# Substitutions in an antibody Fv against a Cytophagales OmpA family protein

The starting design is an antibody Fv modelled against an OmpA family protein from Cytophagales, possibly a single domain of it. Every structure and outcome here reflects a prediction model's view of the interface, not a laboratory measurement.

Target: MLGRATEEPQTVNRRVLLRKVAIGEVSALRHVFFDFGKATLQEASFEELNMMVTMMKQNQTMQVEIGGHTDDVGSDTFNKKLSQQRADAVRAYLTNNGITGRRIKSIGYGEERPIVSNDDESGGREINRRVEFKVIAK

Starting Fv, numbered sequentially along each chain: VH: QVQLQQSGAELVKPGASVKISCKASGVSTDFFGINWVKQRPGKGLEWIGQIFPHDGSTNYNGKFKGKATLTADKSSSTAYMQLSSLSSEDSAVYFCARPPAFVEEDSGYYWGQGTSVTVSS VL: DIQMTQTTSSLSASLGDRVTISCRASQDIYNELNWYQQKPDGTVKLLIYYGSKLHSGVPSRFSGSGSGTDYSLTISNLEQEDIATYFCQQDDGTSWTFGGGTKLEIK

Predicted structure:
């Protein structure tokens, strides 16, 4: 059975997002959600994204990469485009909240970087459908 | 649809203050910063400043420091601009606007309809 | 401070024409540039963001291009409804700067 809770967390843990993140360390944005097949951010995403805004405002020289990822459903071309659009939407959220856009690189990886097998019965496709951030400079 | 609705036209005397409102509908103002823009008759667009309702922070064009004060009320999704010590040079249309967003299929307006302020003795 | 320059303040063209409106930044702005249309009634609409991305609902006859300090808005197959003033705008997340505007008229 899945090792994760079956329900969406109701609150974002501020301490997890505010801890120091090393250059090159990749972290998942676990509570960033999109409409199915779209790059439209759901309002449930805003709490975690606002914590990321706060972190970047407190660390004014920090630069990040936002990486979009899909599962293996759909064509490679479609998934590359969708993941890019999703990464761009997160970037736009950050800039719309006062983070200089040059501090944010947004890259869609499509399905090319799974972290578990898409066929994994413990929800491999769901785990691969994610947005990540990586600190690329401090 | 995200829309910005501004308060109505103002006719005011020199030396007075005026407060213009900008109400966002469709999404919370936590989603984006609210920018304010001045346009005098027949002239271009001048950025006044911005407010980020999420944390209450502001950035101002230095030309408008002391003239404009930006505030926001998250509970009502409304941003405000107060203009103080009004003179004839403050007569203009004032817009609120949000930055572009990756909210796909949102064909709403990113700019309010504008608020005319006329300073007359 | 970044300066945005639209050297052409007014442009006349015929229906069906292709027109190009230019915008130059005083320094590299890394595609953080938007294009807006202001109709004669004062209504302002976003056309292009991030240098070249077409906003949802904007006709495909509008396109943006450029990089670094030089950016352009192209309107192909000009229509009567395109009578407006066009502004470029730099947005770096912490401030906005507008170009002076280019008024487009149909002759």
């Amino acid at each position: 059975m899945l090792g994760r809770a079956t329900e969406e967390p109701q609150t974002v843990n501020r301490r997890v997002l505010l801890r120091k993140v090393a250059i090159g360390e990749v972290s998942a944005l676990r509570h960033v959600f999109f409409d199915f097949g779209k790059a439209t951010l759901q309002e449930a995403s805003f709490e975690e994204l606002n914590m990321m805004v706060t972190m970047m405002k407190q660390n004014q020289t920090m630069q990040v990469e936002i990486g979009g990822h899909t599962d293996d459903v759909g064509s490679d071309t479609f998934n590359k485009k969708l993941s890019q659009q999703r990464a761009d939407a997160v970037r736009a959220y950050l800039t719309n909240n006062g983070i200089t856009g040059r501090r944010i690189k947004s890259i869609g990886y499509g399905e090319e970087r799974p972290i578990v097998s898409n066929d994994d019965e413990s929800g491999g496709r769901e785990i691969n459908r994610r947005v990540e951030f990586k600190v690329i400079a401090k | 649809q995200v829309q910005l609705q501004q308060s109505g036209a103002e006719l005011v005397k020199p030396g007075a203050s005026v407060k213009i409102s900008c109400k966002a509908s469709g999404v919370s103002t936590d989603f984006f910063g609210i920018n304010w823009v001045k346009q005098r008759p027949g002239k271009g667009l001048e950025w006044i400043g911005q407010i980020f309702p999420h944390d209450g922070s502001t950035n101002y064009n230095g030309k408008f420091k002391g003239k404009a004060t930006l505030t926001a009320d998250k509970s009502s999704s409304t941003a405000y601009m107060q203009l103080s010590s009004l003179s004839s040079e403050d007569s203009a249309v004032y817009f609120c606007a949000r930055p572009p967003a990756f909210v796909e299929e949102d064909s709403g307006y990113y700019w309010g309809q504008g608020t005319s302020v006329t300073v007359s003795s | 401070d970044i300066q945005m320059t639209q050297t052409t303040s007014s442009l006349s063209a015929s229906l069906g024409d292709r027109v190009t409106i230019s915008c130059r930044a005083s320094q590299d702005i890394y595609n953080e540039l938007n294009w807006y249309q202001q109709k004669p009634d004062g209504t302002v609409k976003l056309l292009i963001y991030y240098g070249s991305k077409l906003h949802s609902g904007v006709p495909s006859r509008f396109s943006g291009s450029g990089s670094g300090t030089d950016y352009s808005l192209t309107i192909s197959n000009l229509e009567q409804e395109d009578i407006a003033t066009y502004f470029c705008q730099q947005d770096d997340g912490t401030s906005w700067t507008f170009g002076g505007g280019t008024k487009l008229e149909i002759k």

The Fv centres on target N96, at the end of a helix. VH G33 and P100 hydrogen-bond to it through their backbones, while F32 and P99 lie against it. VH F52 covers target N97 and G98, VH F102 covers target A89 and A92, and VL Y30 meets target R102. Salt bridges join VH D55 to target K57 and VL E32 to target R91.

## VH D30A

D30A ranks level with the starting design, which remains the running best. Neither side chain holds a steady target contact, so this CDR-H1 charge appears dispensable.

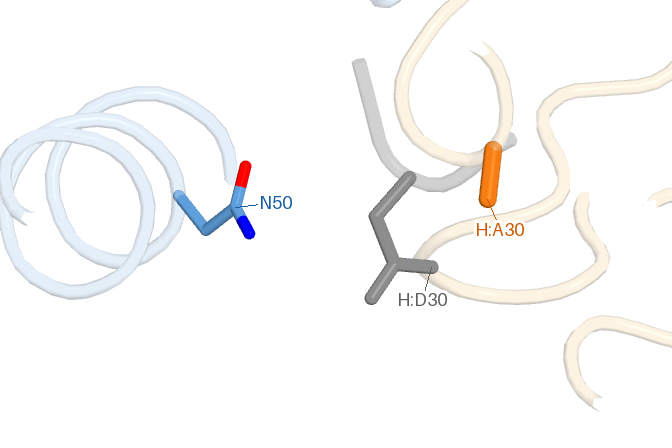
VH D30A near target N50, with the old side chain gray, the new one orange and target residues blue. Each close-up shows one of several predicted models, with close polar atoms joined by dashes; the text follows the consensus of the predictions, so the two can differ.

## VH F31Q + F52Y + F102L

This variant ranks lower. Q31 gains contact with target F46 and hydrogen bonds to Y93 and N97, and Y52 extends to target N96. In CDR-H3, L102 keeps target A92 but loses A89. Reduced coverage there may outweigh the new bonds, although no substitution is isolated.

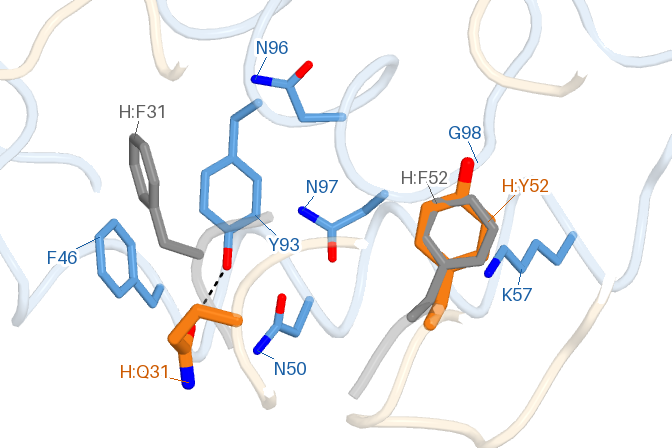
VH F31Q and F52Y with target F46, N50, K57, Y93 and N96–G98.

## VH F31I + VH G33N + VL T94E

The modelled interface deteriorates. I31 settles against target F46 and Y93, while VL position 94 stays marginal. N33 still bonds to the backbone of target N96, but glycine's backbone-to-backbone bond is gone, a plausible cost.

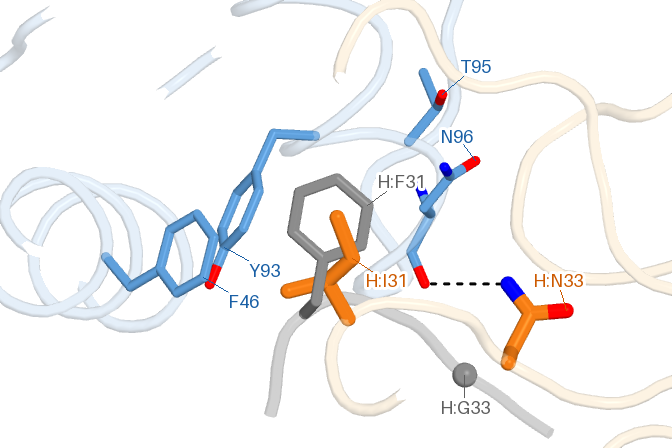
VH F31I and G33N with target F46, Y93, T95 and N96.

## VH G33T

Predicted affinity is lower with G33T. Threonine contacts and hydrogen-bonds to target N97, giving up the backbone pairing with N96. Both replacements at this position lose that pairing, suggesting it needs glycine's close approach.

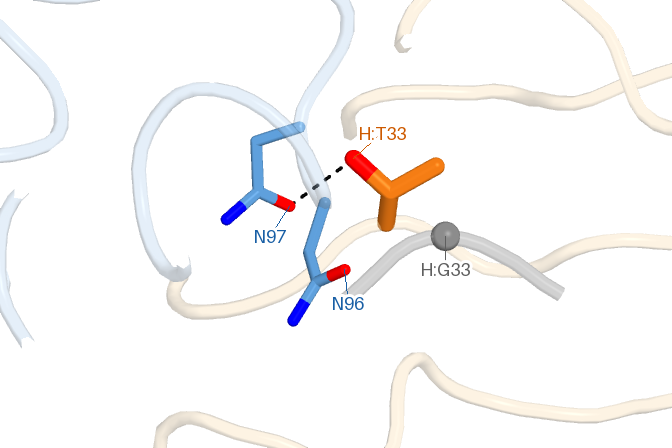
VH G33T with target N96 and N97.

## VL Y30D

Y30D leaves the ranking essentially unchanged and is not kept. The CDR-L1 tyrosine lay against target R102, whereas aspartate only grazes it and forms no salt bridge. New hydrogen bonds from VH H54 and E105 may compensate.

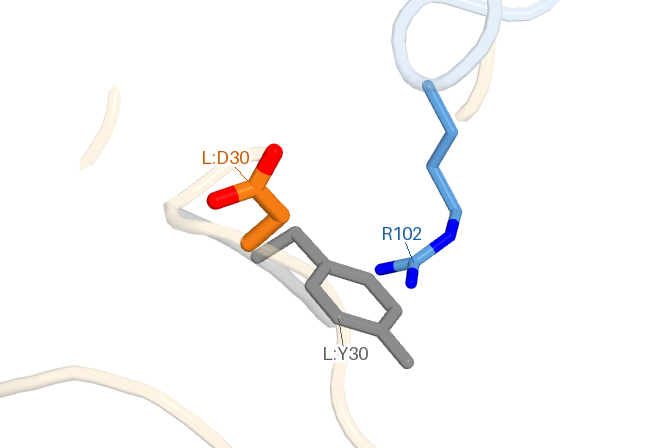
VL Y30D with target R102.

## VH F31V

Predicted affinity holds steady, so F31 stays. Valine turns glancing contacts into packing against target F46 and Y93, plus a backbone hydrogen bond to N97. The contacts do not explain why this brings no gain.

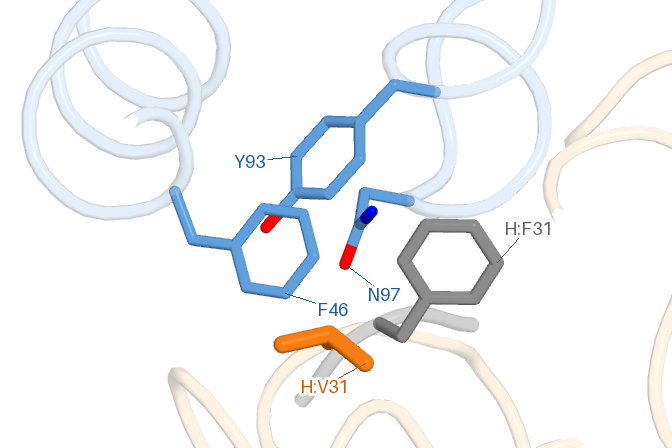
VH F31V with target F46, Y93 and N97.

## VH F52Y

Alone, F52Y ranks alongside the running best without replacing it. The CDR-H2 ring still covers target N97 and G98, now with a hydrogen bond to the G98 backbone. This points to F31Q, F102L or the combination as the cause of the earlier decline.

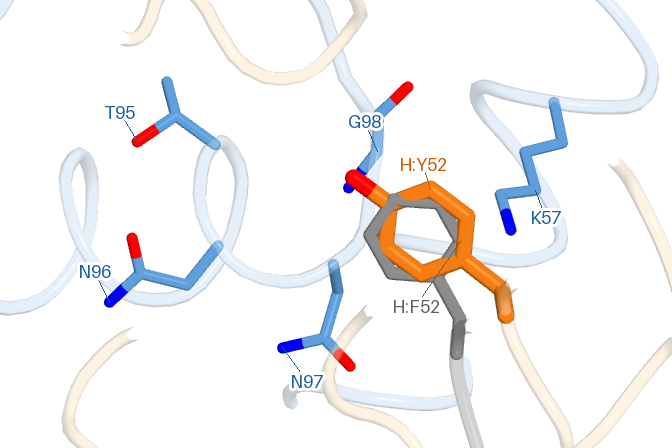
VH F52Y with target K57 and T95–G98.

## VH V103I

The modelled interface improves, and V103I becomes the running best. Valine only brushed target T40, but isoleucine lies against A89 and A92. Neighbouring VH F102 trades target A89 for L41 and F46. The extra carbon seems to help CDR-H3 cover more hydrophobic surface.

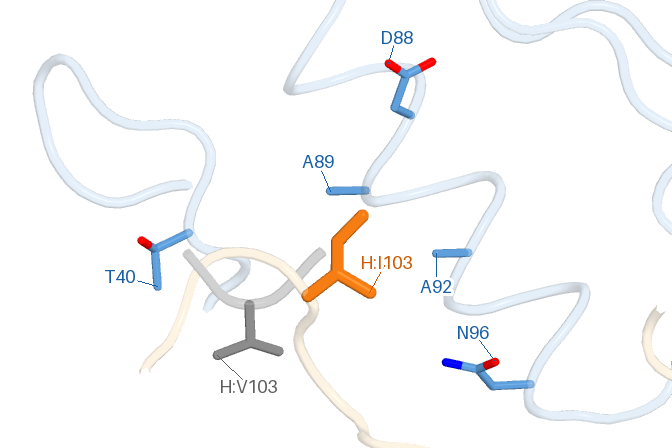
VH V103I with target T40, D88, A89, A92 and N96.

## VH F52M + S57E + A101Q

Together these rank lower. E57 gains a salt bridge to target K57, M52 keeps target N97 and G98, and Q101 remains marginal. VH I103 loses target A89 and VH F32 loses target N97, which the new charge pair apparently cannot offset.

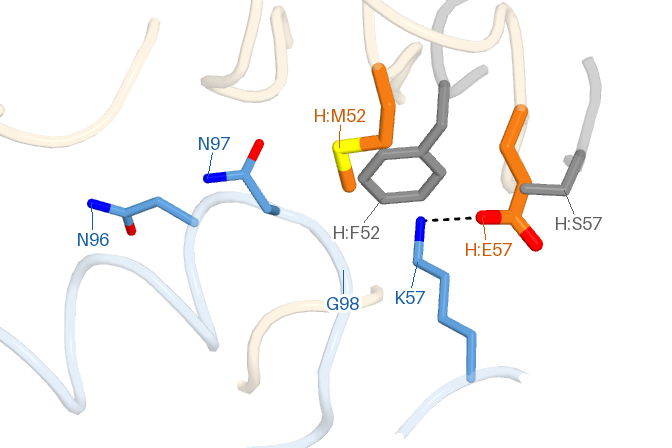
VH F52M and S57E with target K57 and N96–G98.

## VH F31I

F31I by itself lowers predicted affinity. The side chain moves from target N50 to F46 and Y93, and its backbone bonds to N97. However, VH F32 loses target Y93 and N97, and VH F102 loses target L41. Isoleucine may be competing with these rings for space.

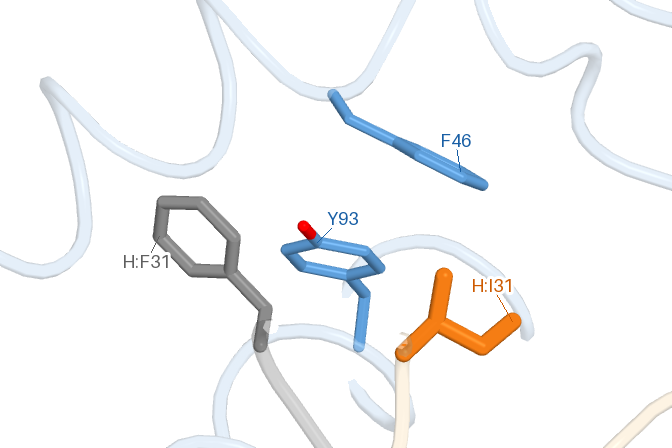
VH F31I with target F46 and Y93, the old binder laid onto the new pose.

## VH F31I + P99N + E105G

The variant falls below the running best. I31 has no steady contact here, while N99 stays against target N96 and bonds to its backbone. G105 removes a like-charge approach to target D35 but also packing against T40. Replacing proline and adding glycine could loosen CDR-H3, though the effects cannot be separated.

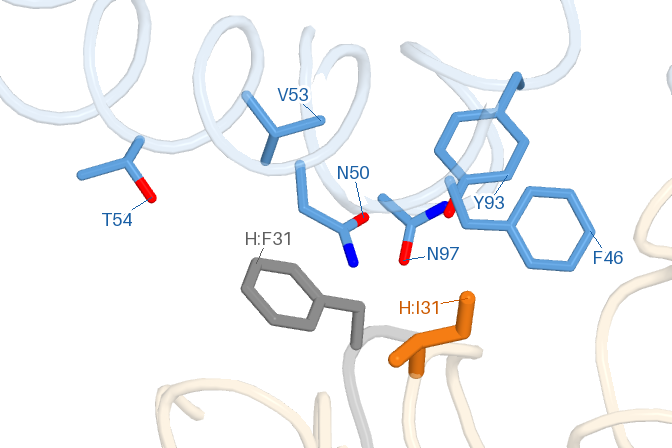
VH F31I with target F46, N50, V53, T54, Y93 and N97.

## VH H54I + VH E104K + VL D91N

This combination ranks higher and is carried forward, with a shifted pose. I54 exchanges a hydrogen bond to target K57 for packing against N50 and V53. K104 gives up target A39 and only skims T40 and L41. In CDR-L3, N91 hydrogen-bonds to target N96, which aspartate scarcely reached. VH G33 also regains its backbone pairing with N96. Any of the substitutions could contribute.

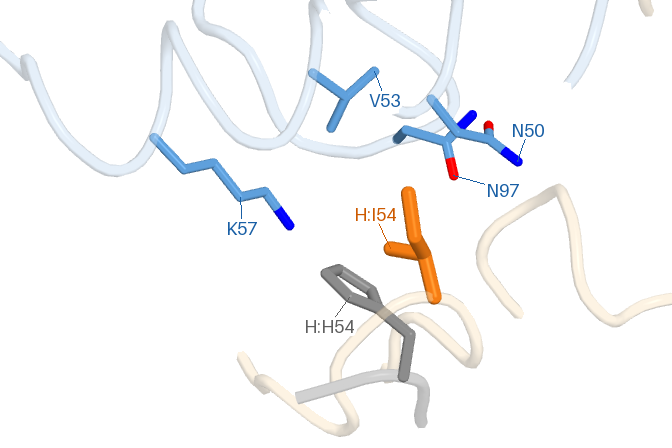
VH H54I with target N50, V53, K57 and N97.

## VH F52L + D55N + I103R

Predicted affinity drops. L52 keeps target N97 but loses N96 and G98, and neutral N55 forfeits the salt bridge to target K57. R103 meets target F46 as isoleucine did. The VH G33 backbone pairing also disappears, so several losses plausibly add up.

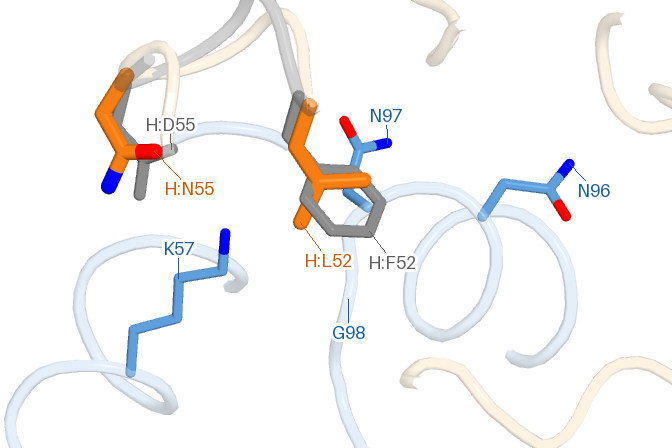
VH F52L and D55N with target K57 and N96–G98.

## VH F31I + VH F32G + VL K53N

The modelled interface improves, making this the running best. I31 covers target Y93 as well as F46, though it loses the backbone bond to N97. G32 surrenders the ring's packing against target Y93 and N96, and VL position 53 stays peripheral, near target Q85. Since F31I alone ranked lower in an earlier design, removing the adjacent ring may give it room, but that is not isolated.

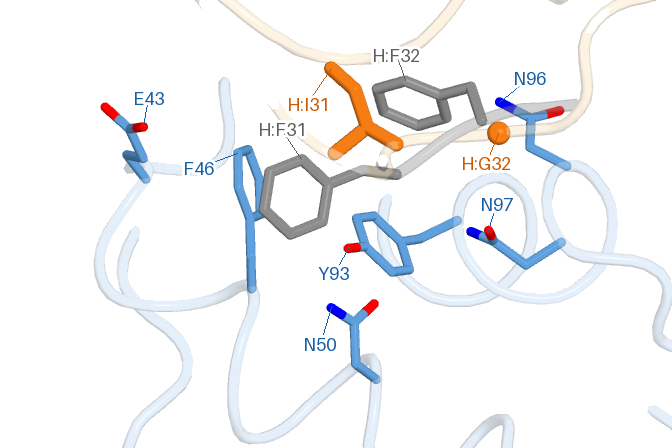
VH F31I and F32G with target E43, F46, N50, Y93, N96 and N97.

## VL N91W

N91W ranks far lower and is dropped. Tryptophan lies against target T95, replacing the hydrogen bond to N96. VL Y50 also loses its bond to target R91, and VH F102 leaves target D88. The bulky ring probably disturbs a closely fitted polar site.

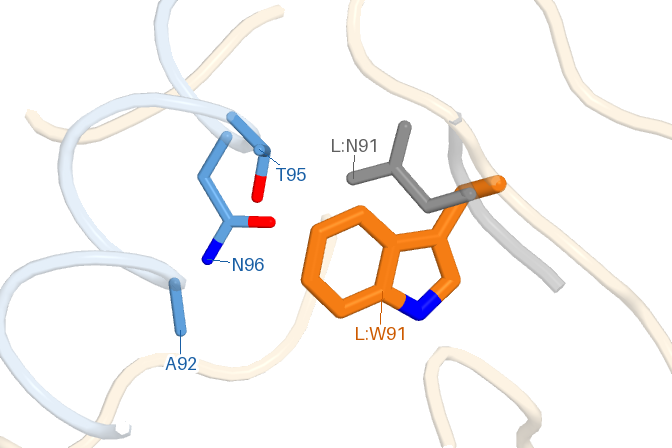
VL N91W with target A92, T95 and N96.

## The final design and the target's preferences

The best design overall carries VH F31I + F32G + H54I + V103I + E104K and VL K53N + D91N. It ranks far above the start, with a confidently predicted interface.

Final Fv: VH: QVQLQQSGAELVKPGASVKISCKASGVSTDIGGINWVKQRPGKGLEWIGQIFPIDGSTNYNGKFKGKATLTADKSSSTAYMQLSSLSSEDSAVYFCARPPAFIKEDSGYYWGQGTSVTVSS VL: DIQMTQTTSSLSASLGDRVTISCRASQDIYNELNWYQQKPDGTVKLLIYYGSNLHSGVPSRFSGSGSGTDYSLTISNLEQEDIATYFCQQNDGTSWTFGGGTKLEIK

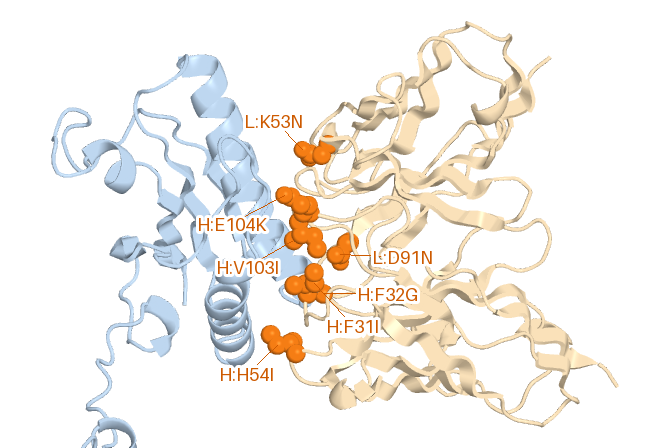
The final complex, with the target pale blue, the binder pale orange and side chains that differ from the start as orange spheres.

The predictions favor close polar contact around target N96: glycine at VH 33, the backbone of VH P100, and a compact hydrogen-bonding residue such as asparagine at VL 91.

Around that centre they favor hydrophobic coverage. Isoleucines at VH 31 and 103 meet target F46, with I31 also reaching Y93, and VH I54 covers target N50 and V53. An aromatic ring at VH 52 suits target N97 and G98, and VH F102 spans target A39, D88, A89 and A92. Complementary charges complete the site: VH D55 with target K57, VH K104 with target D35, and VL E32 with target R91.

The predictions argue against a side chain at VH 33, tryptophan at VL 91, and isoleucine at VH 31 while F32 remains. Extra hydrogen bonds or salt bridges are not enough in themselves, especially when existing packing is lost.